Let me begin with a leucine. It sits in a helix near the end of the target chain, a greasy residue with lysines for neighbors, and much of the binder gathers around it. The target is a SWIM-type domain-containing protein from a marine sediment metagenome, and what we have may be one domain of it.

Target sequence: MISDDIELNANHTHWMMASYKHYVIADHDAENRITDQEKGERVKWCKENLDLRYYRNNPSWCCSSQVNKSGHCPHWVFYFMKVEDAAAFKLRWK

The binder is a nanobody, and this is where it starts.

Starting binder sequence: QVQLVETGGGLVQPGGSLKLSCAASGSSYILEIWGWYRQAPGKQRELVATMAGGKPIISEDSVKGRFTISRDNAKNTVYLQMNSLKPEDTAVYYCNAFPDVSSDDDYWGQGTQVTVSS

In silico complex, binder last:
């Protein structure tokens, strides 16, 4: 299950997102989204540097993209159950 | 108003050790997220170590096993213990801190020079 998926869609994860108290929006600017390649780099970093554990079938960290209501490009949000994982991610990609 | 002050830099021979300190003043609360960054001349700044939620993470592969980050909450201070120093560790070392993950405001120190040369 090495490629077990940490990319969750919003409908699947709506009620599971109550378990994720910490999140980092990968792009901080509505006009400056990260690319798919940049998202992949962040996922790779998380796999290499953060533990991935499952709690009641929910991964301890994951990401999801959402299309905003104006039809703009989707943006990536990374979610974390543990504050230390969120902090490490925030510091790495700030 | 929060200020971060780095100390402990200096000139050291290869194989030597230094311990950097980053002390926060002007804060009525403990800063929860700390990072040590370094920047060598002509290079991009890079994250070396993180302390968050009491968990240390060494982010740079070339320093794993040689550098250790620790925190003293009573002094609102983090430390970077640097052992087995090499010339490529020469850089200005900066500390950075946030009150918590949700904070948009961070604080930076002015940096401390570390030079490893024979």

Both chains are numbered straight along the sequence shown, not by an antibody scheme. Every structure and every effect on binding I describe is computed, read from a structure prediction model's view of the interface; nothing here is measured.

That leucine is L91 of the target. In the starting model, the binder's I33 in CDR1, L47 in the framework, T50 in CDR2 and F98 in CDR3 all pack against it. Around it the target shows charge: K82, K90 and K94 are positive, E84 and D85 negative. The binder's D106 forms a salt bridge with K94, while its R45 and K55 sit near lysines of like charge. This starting binder is our first reference.

The first step is I57L/F98K, one mutation in CDR2 and one in CDR3. Scoring of the pair against the target places it below the reference, so the predicted binding is worse and the reference stays. I57 only grazes A88, whereas F98 lies on K90, L91 and K94. The model settles on no reliable placement for the variant, so its new contacts can't be read. A likely problem is K98, which brings positive charge towards two lysines.

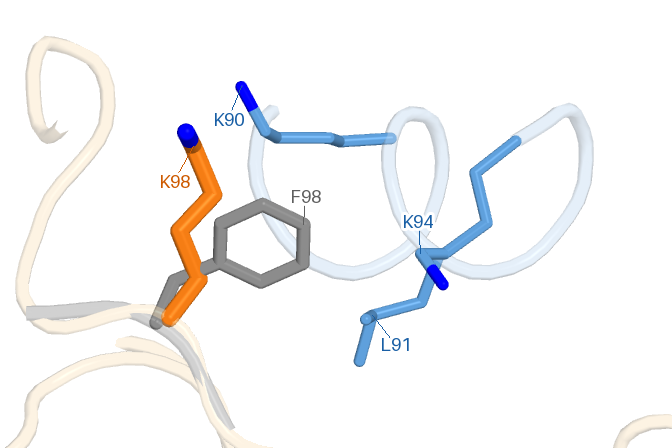
F98K beside target residues K90, L91 and K94, with the old side chain gray, the new one orange and the target blue. Dashes in these pictures mark polar contacts in a single prediction; only those that persist from model to model count as bonds in the text.

Next comes K55R/V101D, in CDR2 and CDR3. What this variant does to predicted binding, relative to the reference, is reduce it, and we keep the reference. K55 packs on E84 with K82 close by; V101 packs on V83, A86 and A87, and its backbone hydrogen-bonds to K90. Again there is no trustworthy pose. I suspect the aspartate, a charge offered to a nonpolar patch, but the two mutations aren't separated.

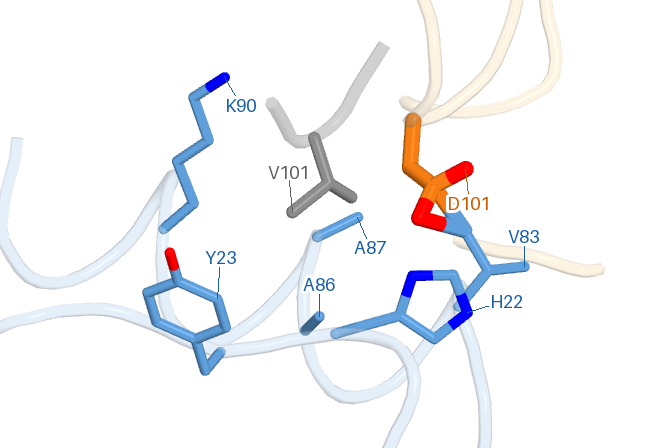
V101D with target residues H22, Y23, V83, A86, A87 and K90.

Now F98D/D106Y, both in CDR3. If this pair is made, the binder is expected to bind the target worse, so the reference holds. F98 gives up its place over K90, L91 and K94, and D106 gives up its salt bridge with K94. The model can't place the result with confidence. Losing the negative charge of D106 beside K94 may well hurt, though from this step alone we can't say which mutation matters.

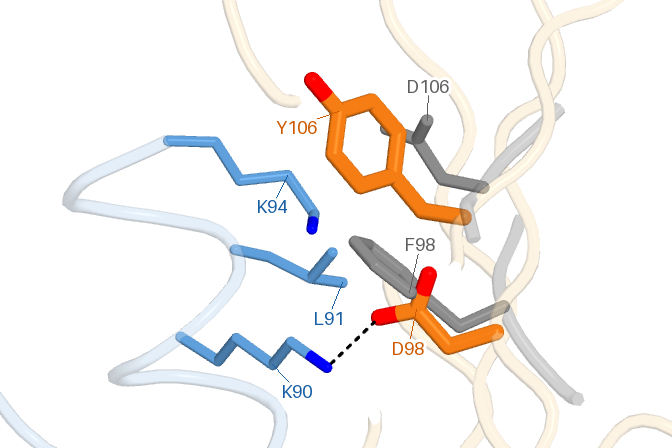
F98D and D106Y near target residues K90, L91 and K94.

So take F98D by itself. With F98D, the overall complex seems more tightly bound in the model, and it becomes the new reference. The phenylalanine's packing goes, and D98 makes salt bridges with both K90 and K94. Nearby, R45 now hydrogen-bonds to the backbone of K94, K55 pairs with E84, and N96 packs on K94. The simplest inference is opposite charge: an acid suits two lysines. It also tells us that, in the previous step, D106Y was the costly partner once D98 was present.

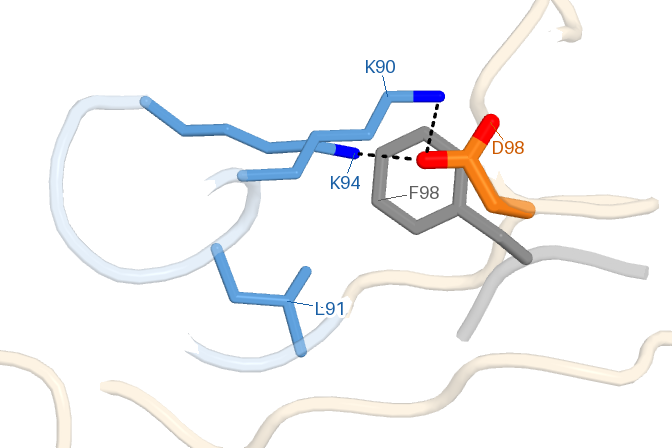
F98D with target residues K90, L91 and K94.

On that reference we try G35F/N96D, in CDR1 and CDR3. Scoring of the pair places it far below the reference, a large predicted loss, and it is dropped. G35 lies just within reach of L91, and N96 both packs on K94 and hydrogen-bonds to it. The variant has no dependable pose. Phenylalanine is far bulkier than glycine, so crowding is a reasonable suspicion, but N96D changes here too.

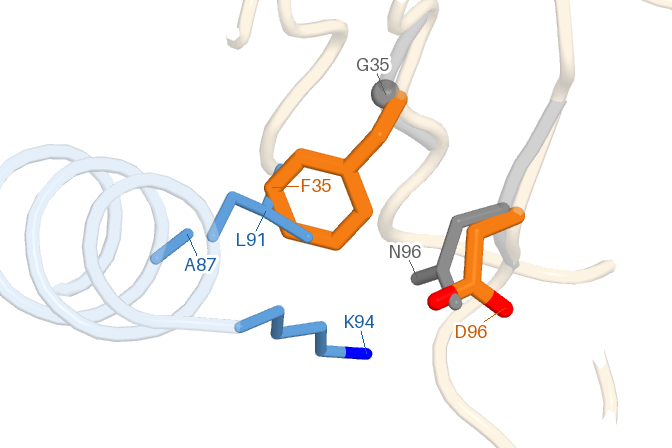
G35F and N96D with target residues A87, L91 and K94.

The next step is I33V, in CDR1. What it does to predicted binding, relative to the reference, is essentially nothing, and the reference stays. I33 packs on A87 and L91, and V33 does the same. S102 also gains a hydrogen bond to the backbone of Y23, with no visible benefit. Valine is a slightly smaller nonpolar side chain, which probably explains why the swap is tolerated.

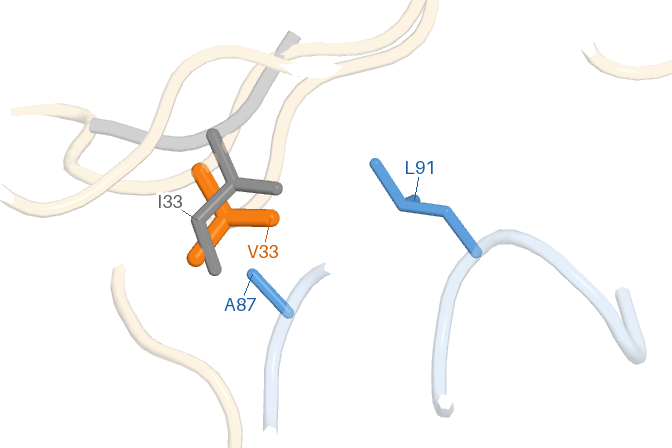
I33V with target residues A87 and L91.

Then G35D/T50D, in CDR1 and CDR2. If both are made, the binder is predicted to bind the target much worse, so we go back to the reference. G35 sits at the edge of L91, and T50 packs on it. No confident placement comes out for either aspartate. Putting charge near a leucine is a plausible cause, but the step can't tell us which aspartate does the damage.

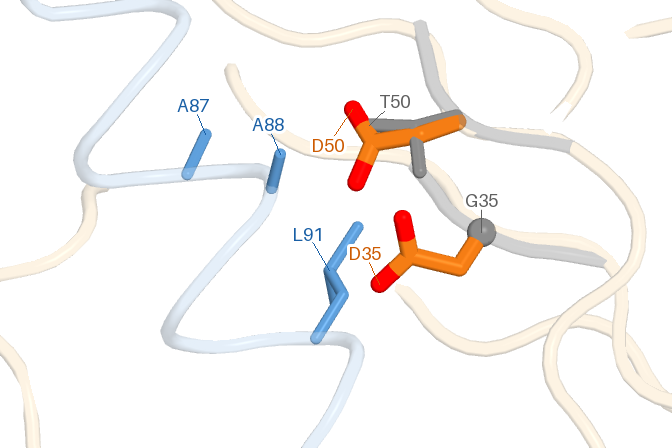
G35D and T50D with target residues A87, A88 and L91.

Now G54D/S59L, both in CDR2. With this pair, the overall complex seems much more tightly bound by prediction, and it becomes the reference. Neither G54 nor D54 holds a steady contact. S59 has none either, but L59 packs on W45, N49 and A88. T50 now also reaches A88, and A52 reaches V83, while N96 loses its hydrogen bond to K94. The larger nonpolar side chain at 59 is the likelier source of the gain, though G54D is never tested alone.

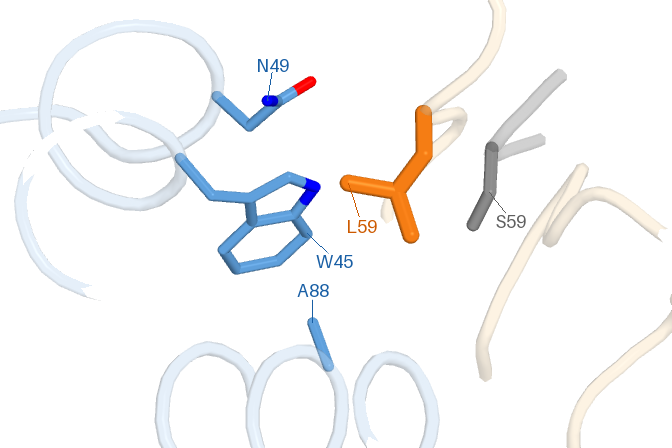
S59L with target residues W45, N49 and A88.

We stay at that position with L59R/S103T, in CDR2 and CDR3. Scoring of this pair places it far below the reference, so the predicted loss is large and the reference stands. R59 keeps A88 but loses W45 and N49, and T50 and A52 lose the contacts they had just picked up. N96 regains its bond to K94. At 103 the backbone hydrogen bond to K90 survives. Arginine's charge probably suits this largely nonpolar spot less well than leucine, with the caveat that S103T came along.

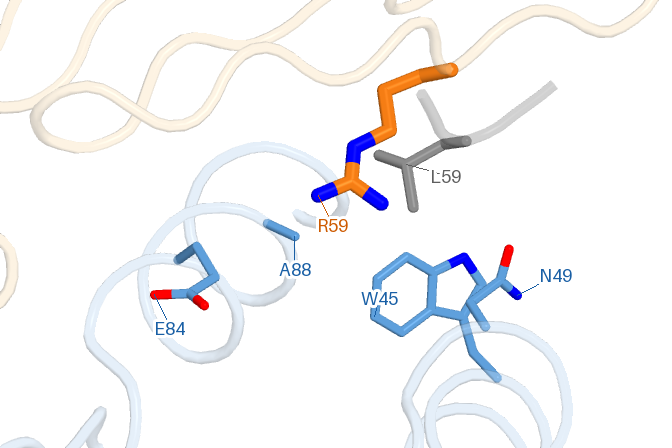
L59R with target residues W45, N49, E84 and A88.

V101I/S103Y is next, both in CDR3. What this variant does to predicted binding, relative to the reference, is reduce it, and we move on without it. Yet the listed contacts don't change: residue 101 still packs on A86 and A87, and both positions keep their backbone hydrogen bonds to K90. The contacts don't explain this loss, so I leave it unexplained.

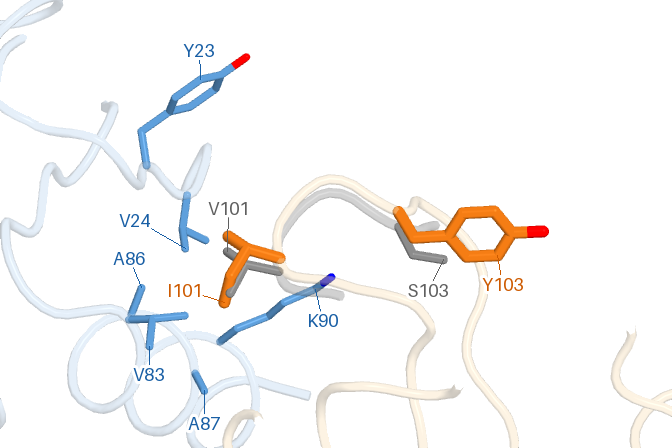
V101I and S103Y with target residues Y23, V24, V83, A86, A87 and K90.

Now G35N/D98A, in CDR1 and CDR3. If they are made, the binder should, by prediction, bind the target worse, and the reference remains. The whole pose shifts. D98's salt bridges with K90 and K94 disappear, I33 leaves A87 and L91, and Y37 loses its hydrogen bond to the backbone of L91. D100 finds H22 and S102 finds Y23 instead. Alanine has no charge to offer the lysines, which may contribute, but N35 could matter as well.

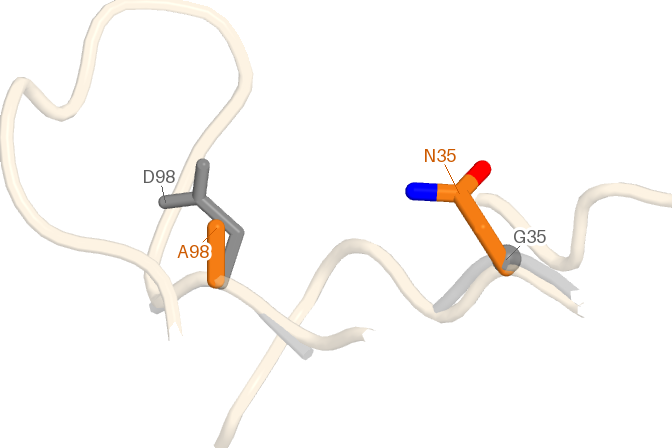
G35N and D98A, with the old binder laid onto the new pose and no target residue close enough to be drawn.

Back in CDR2, we try I57F/L59N. With this pair, the overall complex seems far more loosely bound in the model, so the reference is kept. I57 packs on E84, but F57 only brushes N49. L59 leaves W45, N49 and A88, and N59 finds nothing steady. T50 also comes off A88, while N96 regains its bond to K94. A short polar asparagine is probably a poor stand-in for leucine, though F57 shares the blame.

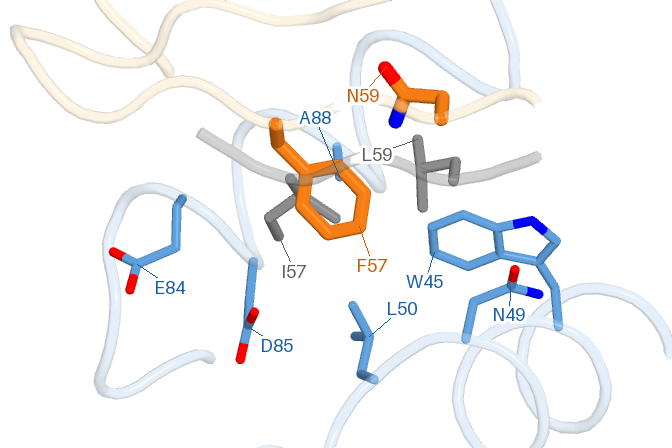
I57F and L59N with target residues W45, N49, L50, E84, D85 and A88.

The neighboring pair P56G/I57R, also in CDR2, comes next. Scoring places it above the reference, a predicted improvement, and it becomes the new reference. Position 56 has no steady contact before or after. R57 still packs on E84 and adds a salt bridge with D85, although K82 is close by with like charge. L59 lets go of N49. The new opposite-charge pairing is a sensible explanation, but P56G may help too.

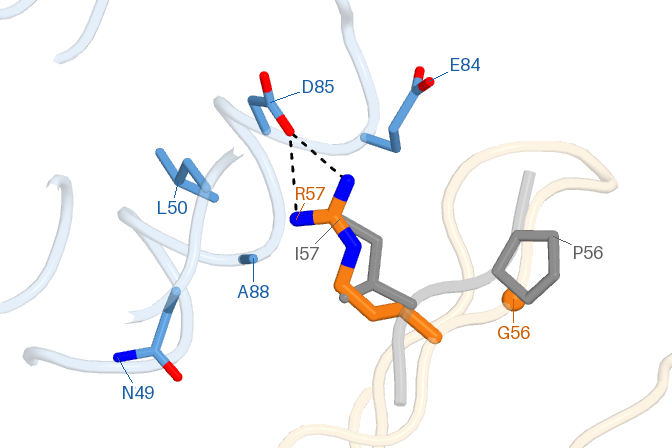
P56G and I57R with target residues N49, L50, E84, D85 and A88.

Next, P99L in CDR3. What it does to predicted binding, relative to the reference, is essentially nothing, and we leave the reference alone. Neither proline nor leucine touches the target steadily, so a flat result is no surprise.

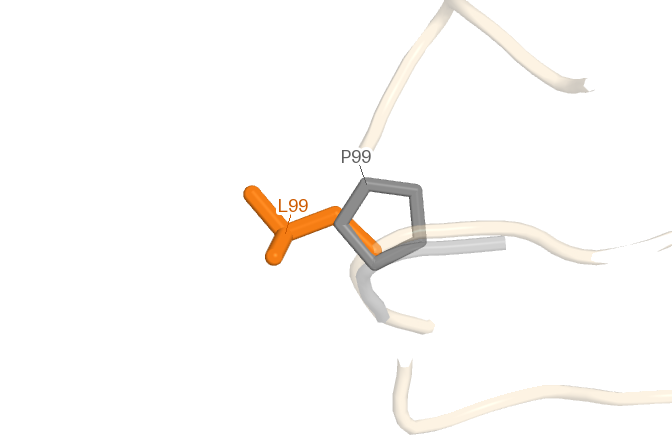
P99L, with no target residue close enough to be drawn.

D105E is another CDR3 mutation. If it is made, the binder is predicted to bind the target equally well, and the reference stays. Neither side chain has a steady contact, and the negative charge is the same, so little should change.

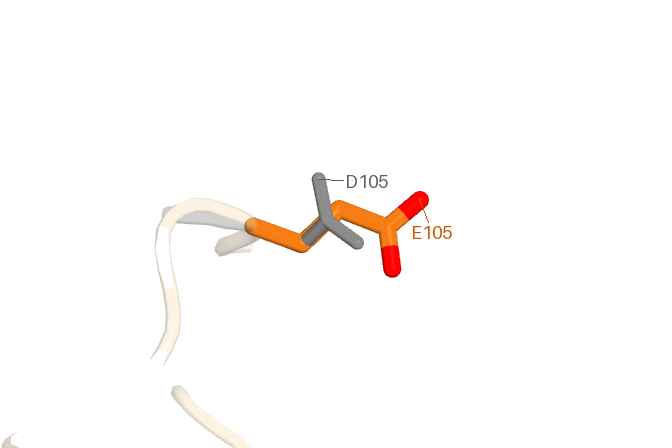
D105E, with no target residue close enough to be drawn.

Then L59F/D98K, spanning CDR2 and CDR3. With this pair, the overall complex seems far more loosely bound by prediction, and the reference survives. L59 packs on W45, and D98 bridges K90 and K94. No reliable pose emerges. Reversing the charge at 98 puts a lysine near two lysines, a likely source of trouble; what F59 does by itself stays open.

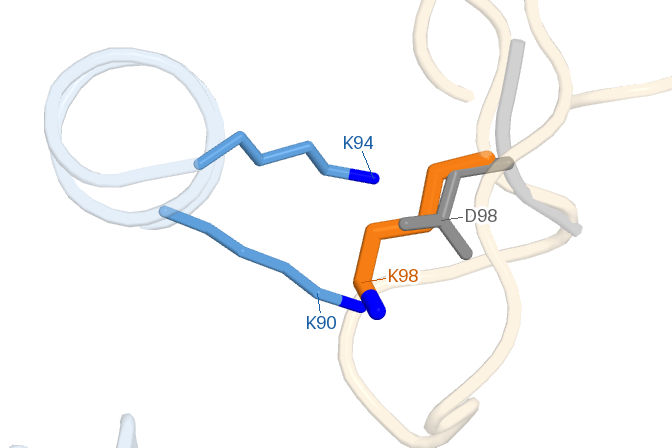
D98K with target residues K90 and K94.

And G35F, alone this time, in CDR1. Scoring places it far below the reference, another large predicted loss, and the reference is unchanged. G35 barely meets L91, and the model can't place F35 confidently. The bulk of phenylalanine is the likely obstacle. This also shows that G35F is harmful without N96D, whose own effect remains unknown.

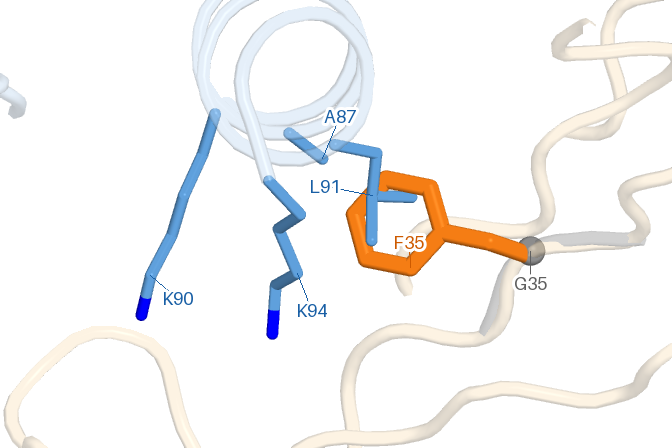
G35F with target residues A87, K90, L91 and K94.

That leaves the P56G/I57R variant as the best overall, carrying F98D, G54D and S59L from earlier steps. It is predicted to bind far better than the starting binder, with moderate confidence in the modelled interface.

Final binder sequence: QVQLVETGGGLVQPGGSLKLSCAASGSSYILEIWGWYRQAPGKQRELVATMAGDKGRILEDSVKGRFTISRDNAKNTVYLQMNSLKPEDTAVYYCNADPDVSSDDDYWGQGTQVTVSS

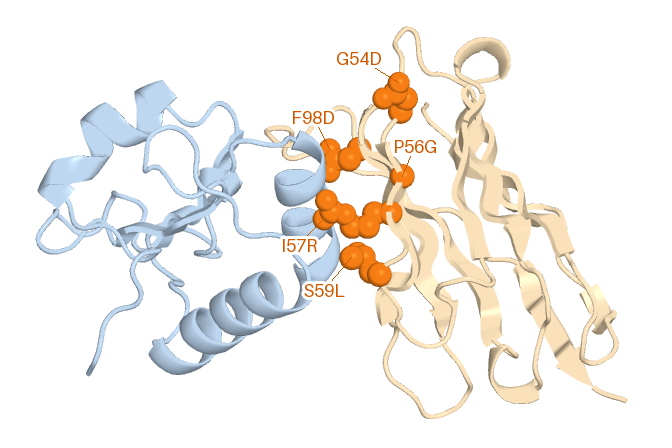
The whole final complex, target pale blue and binder pale orange, with the side chains that differ from the start shown as orange spheres.

So what does this target want from a binder? The predictions favor acids facing the lysines. D98 is the clearest case: it helps alone, and both steps that remove it lose, though each has a partner mutation. D106 also belongs beside K94, since tyrosine there costs binding even with D98 in place.

Around L91, A87 and A88, they favor modest, mostly nonpolar contacts. I33 or V33 serves equally well. Keep glycine at 35: phenylalanine fails alone, and aspartate and asparagine both appear in losing pairs. T50 is best left alone, with weaker evidence. So is V101, because aspartate and isoleucine there each lose in company.

Near W45, leucine at 59 looks best; arginine, asparagine and phenylalanine all sit in losing pairs. At 57, arginine suits the acidic E84 and D85, with P56G's share unresolved. Positions 99 and 105, away from the contact, tolerate the changes tried. Above all, avoid adding positive charge beside K90 and K94, or bulk at 35.